Engineer: A tryptophan on a strand, with acidic loops nearby, marks this site on the ribosomal silencing factor RsfS from a Planctomycetota bacterium.

The target is: MTSFSSRDLALHTVRLALDKGGEDVRLLQLPKGNGVADFVVIVSGRSDRNVHAIVQGIYSFCKQHHVPRMPVEGESGWMLVDCIDVIVHAFDEEKRALYDIEHLWPLARQIAYDKELKTLVDPDKAIAE

The starting minibinder, 63 residues long, is: MSEEELKELFKGNEYLREEYEELEPLKEAAKTPRYKKIIEFLKEKIVEEAKKEKEEREKEEKQ

Structure prediction before any mutation:
């Protein structure tokens, strides 16, 4: 059984969103005590199918690694997967611009994940002992 | 904010009113408290936007 810190889980969801062809991925660290999550990930899908693939891919990763999660929710153009400490929102371009949820938390810290992704250990590859 | 206050706030701004009203069915269908909370934050954001536009309209009317 693998246990991730909330930050490592968030980084894995970013990696998976990018791997599934997600665009403009943003990682936000929310202030403590916000009542929502430790991190929020926002990603654009290129189509309704891509939005579904992103959230389903993240859900399946969490299930495989025994990460607590809720069923995927949402509808066309906006879907989410709630992994308790990390919530991933996938939008089509239109809905992302419309709702602009990434600005709901003015005190959130935008995480520059590029460097951290390079050192992130993929648990599906690292377990070959 | 009351329903009467919301109606007055959205007067003359049908785009914001429609956006606000679109979110209510989503909130009712949402299964998790956290999705409901995000939708409520969006509704609050729309109200703040509408307040800013109302303030701009009132400044122009005084000129």

Analyst: Every structure and binding outcome here is predicted rather than measured. The starting design, our current lead, has no reliable placement on the target.

Engineer: Does swapping p.Leu23Pro/p.Arg34Lys/p.Ile38Leu, in the binder's second and third helices, leave the target bound more firmly?

Analyst: No, less firmly, by prediction. Proline may disturb helix 2, but there is no dependable pose to explain the result.

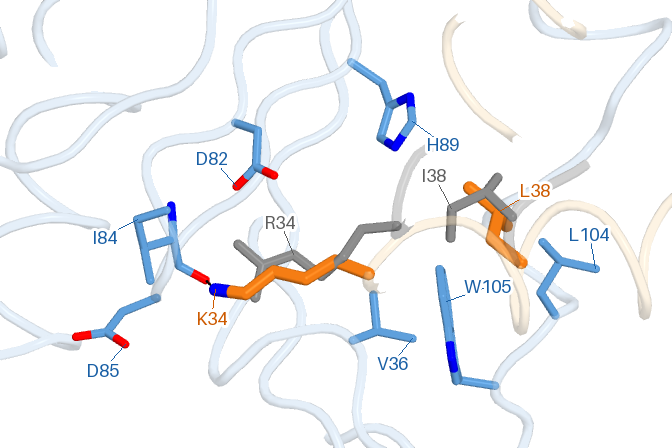
Binder swaps p.Arg34Lys/p.Ile38Leu appear with old side chains gray, new ones orange, and target residues including Val36, Asp82 and Trp105 blue. Each close-up shows one of several predicted models, with close polar atoms joined by dashes; the discussion ignores those that don't recur across predictions.

Engineer: Is p.Tyr35Glu/p.Ile39Ser/p.Lys45Glu, all in helix 3, expected to increase affinity?

Analyst: No, a decrease is expected. The placement stays uncertain, so contacts offer no explanation.

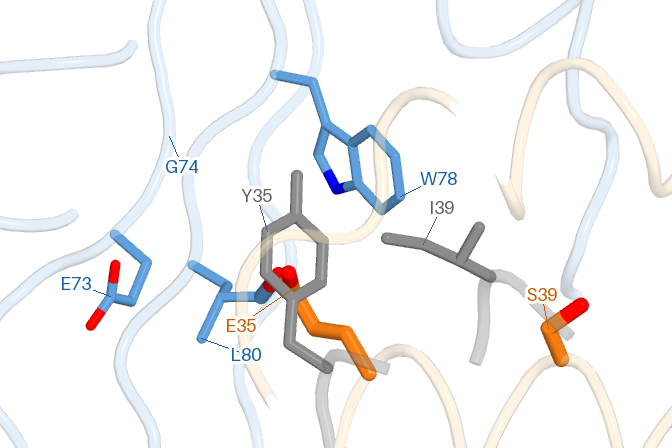
Swaps p.Tyr35Glu/p.Ile39Ser are shown with target Glu73, Trp78 and Leu80.

Engineer: What does p.Leu26Asn/p.Arg34Leu/p.Tyr35Trp/p.Leu42Ile, across helices 2 and 3, do to the strength of the complex?

Analyst: Nothing notable is predicted. The binder still lacks a convincing position, and the start remains the current lead.

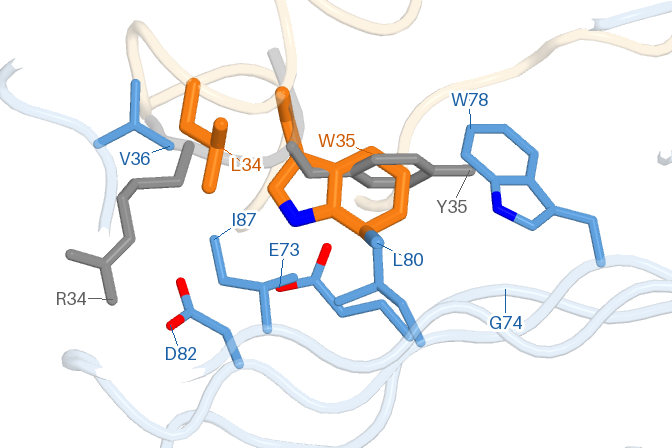
Swaps p.Arg34Leu/p.Tyr35Trp are shown with target Val36, Trp78 and Asp82.

Engineer: Would p.Glu22Lys/p.Leu26Gln/p.Lys31Trp/p.Lys45Glu, spanning those helices and their connecting loop, make binding worse or better?

Analyst: Worse, as modelled, again without trustworthy contacts to interpret.

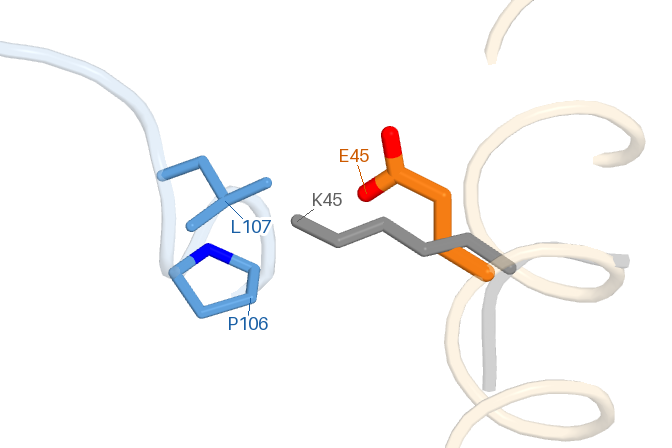
Swap p.Lys45Glu is shown with target Pro106 and Leu107, the old binder laid onto the new pose.

Engineer: Is it a worse binder after the helix swaps p.Glu19Arg/p.Arg34Leu/p.Phe41Val/p.Lys45Gly?

Analyst: Yes, it is predicted to bind worse. Glycine might destabilize helix 3, though the pose remains unresolved.

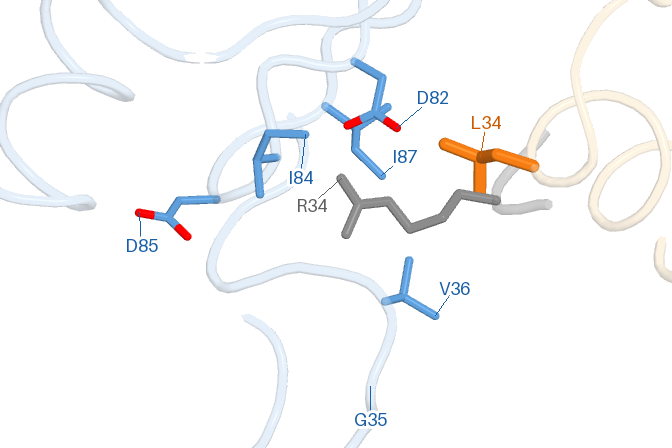
Swap p.Arg34Leu is shown with target Val36, Asp82 and Ile87.

Engineer: Say what p.Thr32Asn/p.Arg34Lys, in the loop and helix 3, does to the interaction.

Analyst: It greatly tightens the predicted interaction and becomes the current lead, now with a defined pose. Binder Asn32 makes a backbone hydrogen bond to target Glu73 and also bonds to target Asp82. Binder Lys34 forms a salt bridge with that aspartate, rests against target Val36 and Ile87, and bonds to the valine's backbone. These donors plausibly suit the acidic patch. Neither earns sole credit, and the same lysine appeared in the first, losing trial.

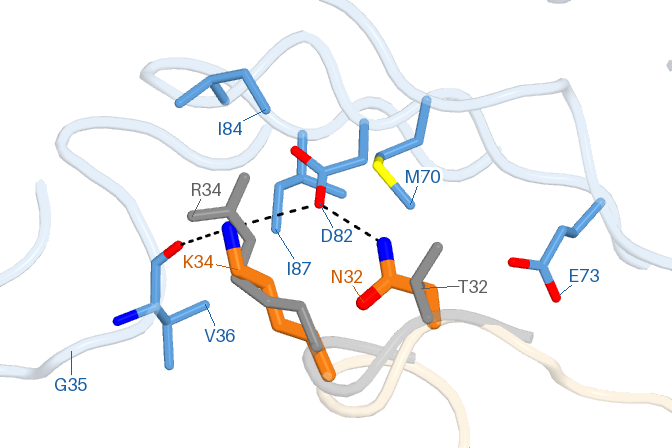
Swaps p.Thr32Asn/p.Arg34Lys are shown with target Val36, Glu73 and Asp82.

Engineer: Binder Glu22 pairs with target Lys95, binder Ala29 and Ala30 graze target Glu73, and binder Ile38 meets target Trp78, Leu104 and Trp105. Does p.Glu22Gln/p.Ala29Gly/p.Ala30Val/p.Ile38Phe hold the target more firmly?

Analyst: No, less firmly in the prediction. Binder Phe38 additionally reaches target His89 and Ile101, but binder Gln22 and Gly29 make no lasting contact. Those losses, or the ring's bulk, may outweigh the extra packing.

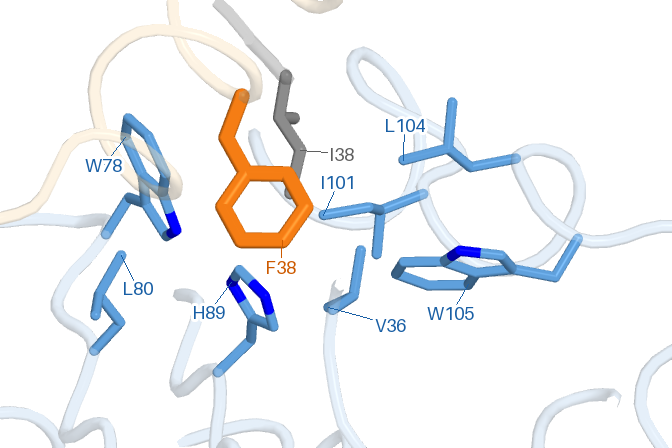
Swap p.Ile38Phe is shown with target Trp78, His89 and Trp105.

Engineer: Binder Leu23 touches target Tyr99, while binder Tyr35 lies against target Glu73, Gly74, Trp78 and Leu80. Should p.Leu23Lys/p.Tyr35His increase affinity?

Analyst: No, a large decrease is expected, and the pose becomes unreliable. A charge and a smaller ring probably cover these largely nonpolar surfaces poorly.

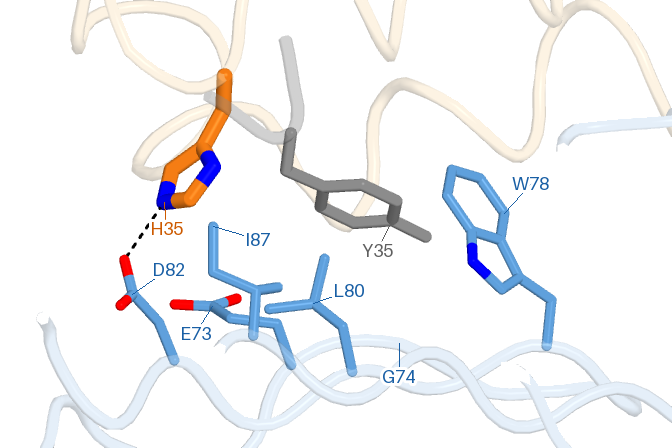
Swap p.Tyr35His is shown with target Glu73, Trp78 and Leu80.

Engineer: Binder Glu19 rests on target Leu98. What does p.Glu19Asn/p.Asn32Phe/p.Tyr35His, which also replaces the hydrogen-bonding asparagine and that same tyrosine, do to the complex?

Analyst: It weakens the modelled complex sharply. Binder Asn19 bonds to target Lys95, and binder His35 to target Glu73 and Asp82, but binder Phe32 only leans on target Met70. The loop's hydrogen bonds vanish, as does some packing against target Trp78, which likely costs more than the new bonds repay.

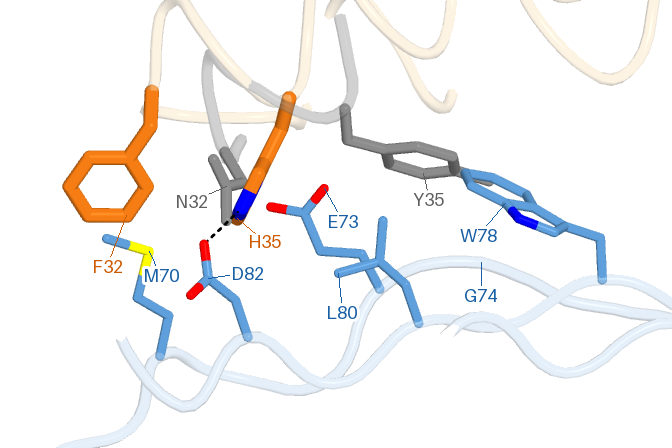
Swaps p.Asn32Phe/p.Tyr35His are shown with target Met70, Glu73 and Asp82.

Engineer: Binder Lys31 has a backbone bond to target Glu73, and binder Lys34, Ile39 and Phe41 engage target Asp82, Trp78 and Leu104 respectively. Would p.Lys31Ala/p.Lys34Leu/p.Ile39Met/p.Phe41His make binding worse or better?

Analyst: Far worse, by prediction, with no credible placement. Leucine cannot supply the salt bridge, which may be one cause among several.

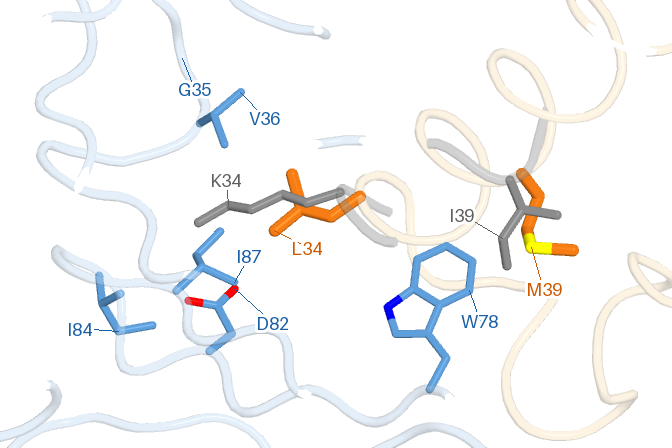
Swaps p.Lys34Leu/p.Ile39Met, laid onto the earlier design's pose, are shown with target Val36, Trp78 and Asp82.

Engineer: Binder Ala30 brushes target Glu73, binder Asn32 bonds to the acidic patch, binder Tyr35 covers target Trp78 and Leu80, and binder Glu49 has no regular partner. Is binding worse after p.Ala30Ser/p.Asn32Asp/p.Tyr35Arg/p.Glu49Leu?

Analyst: No, it is predicted to be better, and this becomes the current lead. Binder Arg35 keeps that coverage and adds a salt bridge to target Glu73, which also gains a hydrogen bond from binder Ser30. Binder Leu49 just reaches target Leu98. Together these may offset placing binder Asp32 beside the similarly negative target Asp82.

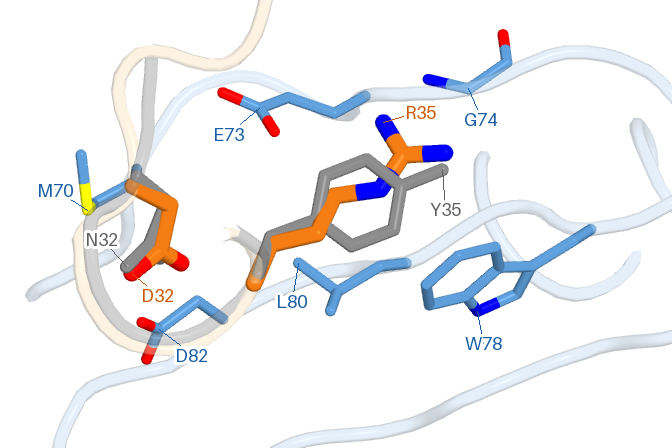
Swaps p.Asn32Asp/p.Tyr35Arg are shown with target Glu73, Trp78 and Asp82.

Engineer: Binder Tyr15, in helix 2, hydrogen-bonds to target Glu94, and binder Lys31 retains its backbone bond. Say what p.Tyr15Met/p.Lys31Thr does to the interaction.

Analyst: It greatly loosens the computed interaction. Binder Thr31 keeps that bond to target Glu73 and adds another, but binder Met15 finds no stable partner. Losing the tyrosine's contact may be responsible, though the swaps are not separated.

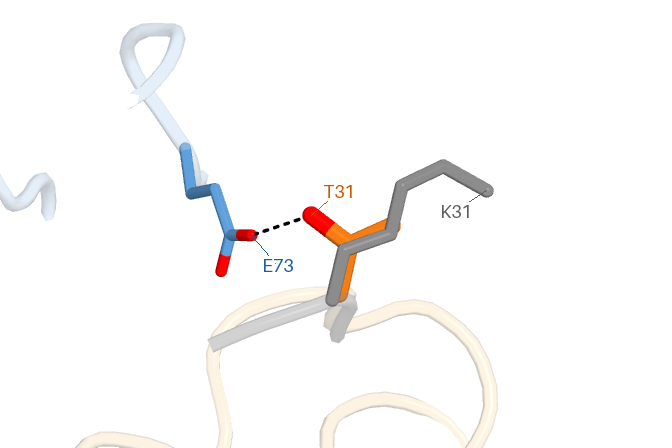
Swap p.Lys31Thr is shown with target Glu73.

Engineer: Binder Ser30, Asp32 and Arg35 all engage target Glu73, while binder Lys34 pairs with target Asp82. Is p.Ser30Pro/p.Asp32Ser/p.Lys34Arg/p.Arg35Phe expected to raise affinity?

Analyst: No, a steep drop is expected, and the binder loses its defined position. Proline and phenylalanine side chains cannot donate hydrogen bonds, so the polar network may unravel.

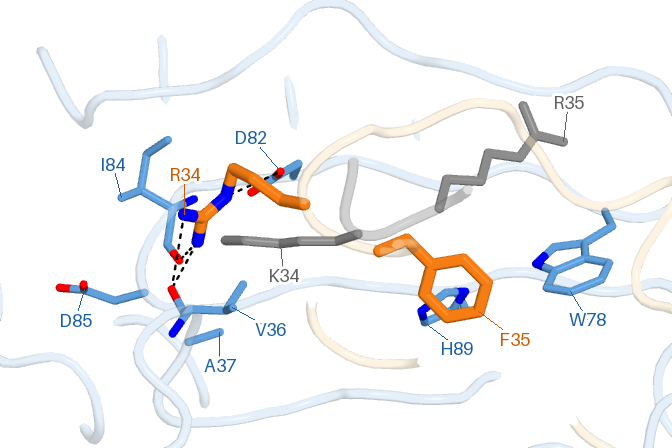
Swaps p.Lys34Arg/p.Arg35Phe are shown with target Val36, Trp78 and Asp82.

Engineer: Binder Tyr15 bonds to target Glu94, and binder Arg35 and Lys45 form salt bridges with target Glu73 and Asp100 respectively. What does p.Tyr15Phe/p.Arg35Ile/p.Lys45Asn do to the complex's strength?

Analyst: It weakens it, as modelled. Binder Phe15 settles against target Leu98, binder Ile35 against target Glu73, Leu80 and Ile87, and binder Asn45 skims target Tyr99 and Leu104. Such packing apparently cannot replace the lost polar links.

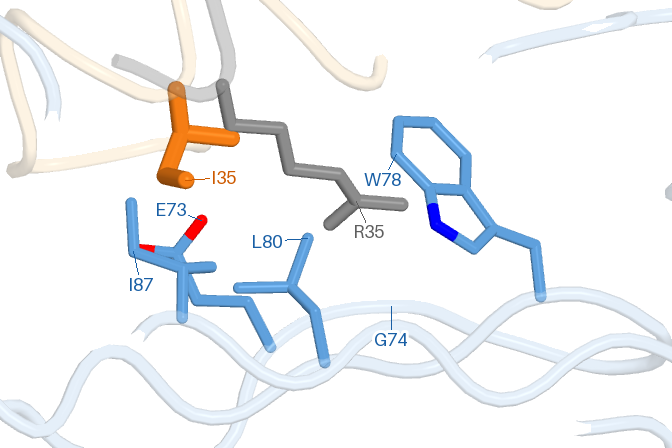
Swap p.Arg35Ile is shown with target Glu73, Leu80 and Ile87.

Engineer: Binder Glu14 and Ala29, in helix 2, have no consistent contacts, and binder Asp32 sits beside target Met70 and Asp82. Would p.Glu14Asp/p.Ala29Lys/p.Asp32Asn make binding worse or better?

Analyst: Better, by prediction, so it becomes the current lead. Binder Lys29 gains a salt bridge to target Glu75, binder Asn32 again hydrogen-bonds to target Asp82, and binder Asp14 stays unengaged. Added attraction and relieved repulsion could both contribute.

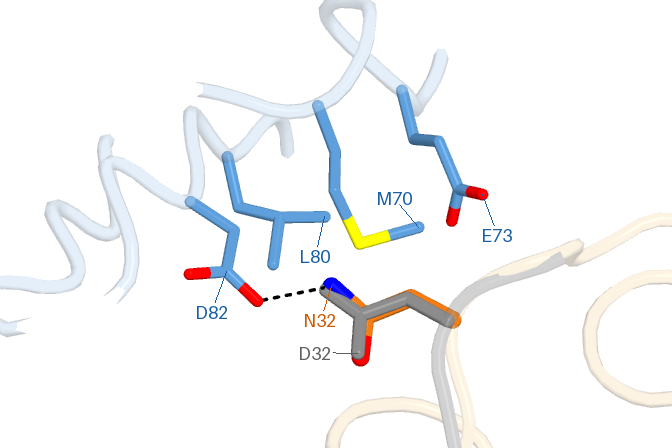
Swap p.Asp32Asn is shown with target Met70, Glu73 and Asp82.

Engineer: Binder Glu19 pairs with target Lys95, binder Lys31 bonds to target Glu73, and binder Lys52 lacks a steady partner. Is it a worse binder after p.Glu19Thr/p.Lys31Glu/p.Lys52Arg?

Analyst: Yes, far worse in the prediction. Binder Thr19 touches target Leu98 and Tyr99 without the salt bridge, and binder Arg52 remains free. Binder Glu31 keeps the backbone bond but brings negative charge toward an acidic loop. Either charge change could hurt.

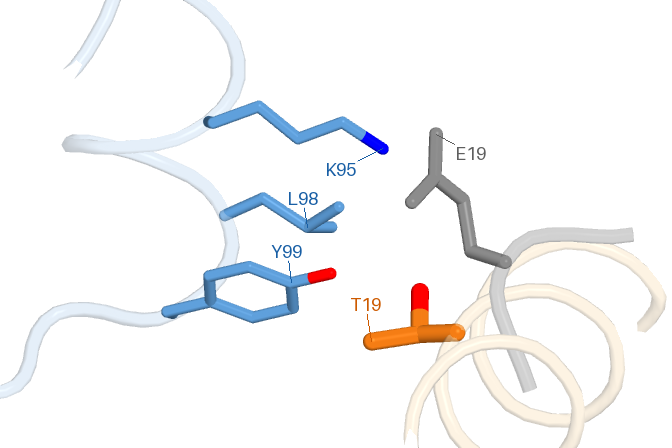
Swap p.Glu19Thr is shown with target Lys95, Leu98 and Tyr99.

Engineer: Binder Glu28 makes no persistent contact, while binder Arg35 pairs with target Glu73 and bonds to the backbone of target Trp78. Say what p.Glu28Asp/p.Arg35Phe does to the interaction.

Analyst: It loosens the predicted interaction greatly. Binder Phe35 covers target Glu73, Gly74, Trp78 and Leu80 but makes neither polar link. That is the likelier cause, although binder Asp28, still without a partner, could weaken its helix.

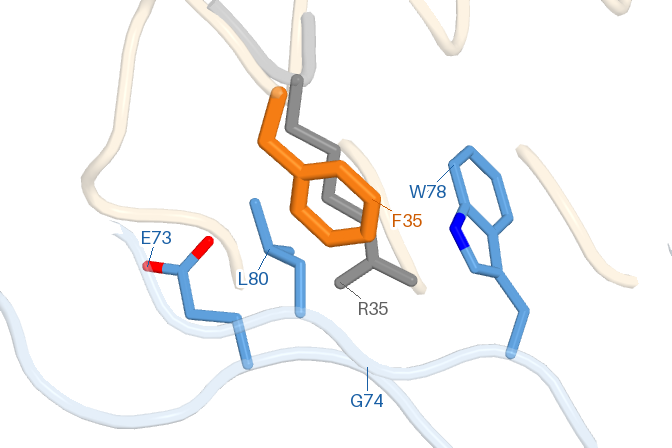
Swap p.Arg35Phe is shown with target Glu73, Trp78 and Leu80.

Engineer: Which design comes out best overall?

Analyst: The current lead, carrying p.Glu14Asp/p.Ala29Lys/p.Ala30Ser/p.Thr32Asn/p.Arg34Lys/p.Tyr35Arg/p.Glu49Leu. It has a confidently modelled interface and is predicted to bind far better than the start.

Its sequence is: MSEEELKELFKGNDYLREEYEELEPLKEKSKNPKRKKIIEFLKEKIVELAKKEKEEREKEEKQ

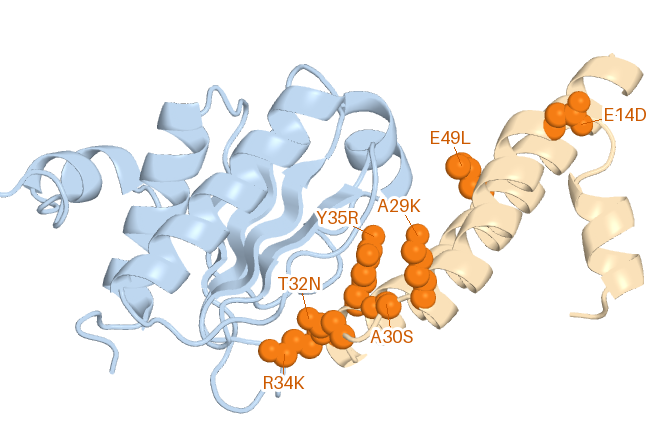
The final complex shows the target pale blue, the binder pale orange, and side chains that differ from the start as orange spheres.

Engineer: What does this target want from a binder?

Analyst: The predictions favor hydrogen-bond donors and positive charges facing target Glu73, Glu75 and Asp82, supplied by binder Lys29, Ser30, Asn32, Lys34 and Arg35. Alongside, hydrophobic binder Leu23, Ile38, Ile39, Phe41 and Leu42 cover the patch formed by target Trp78, Tyr99, Leu104 and Trp105. Further polar links join binder Tyr15 to target Glu94, binder Glu19 and Glu22 to target Lys95, and binder Lys45 to target Asp100.

They disfavor acids in the binder's loop, replacing binder Lys31 or Lys34, and trading salt bridges or hydrogen bonds for packing alone, especially at binder position 35. Every trial combines swaps, so each preference remains an inference.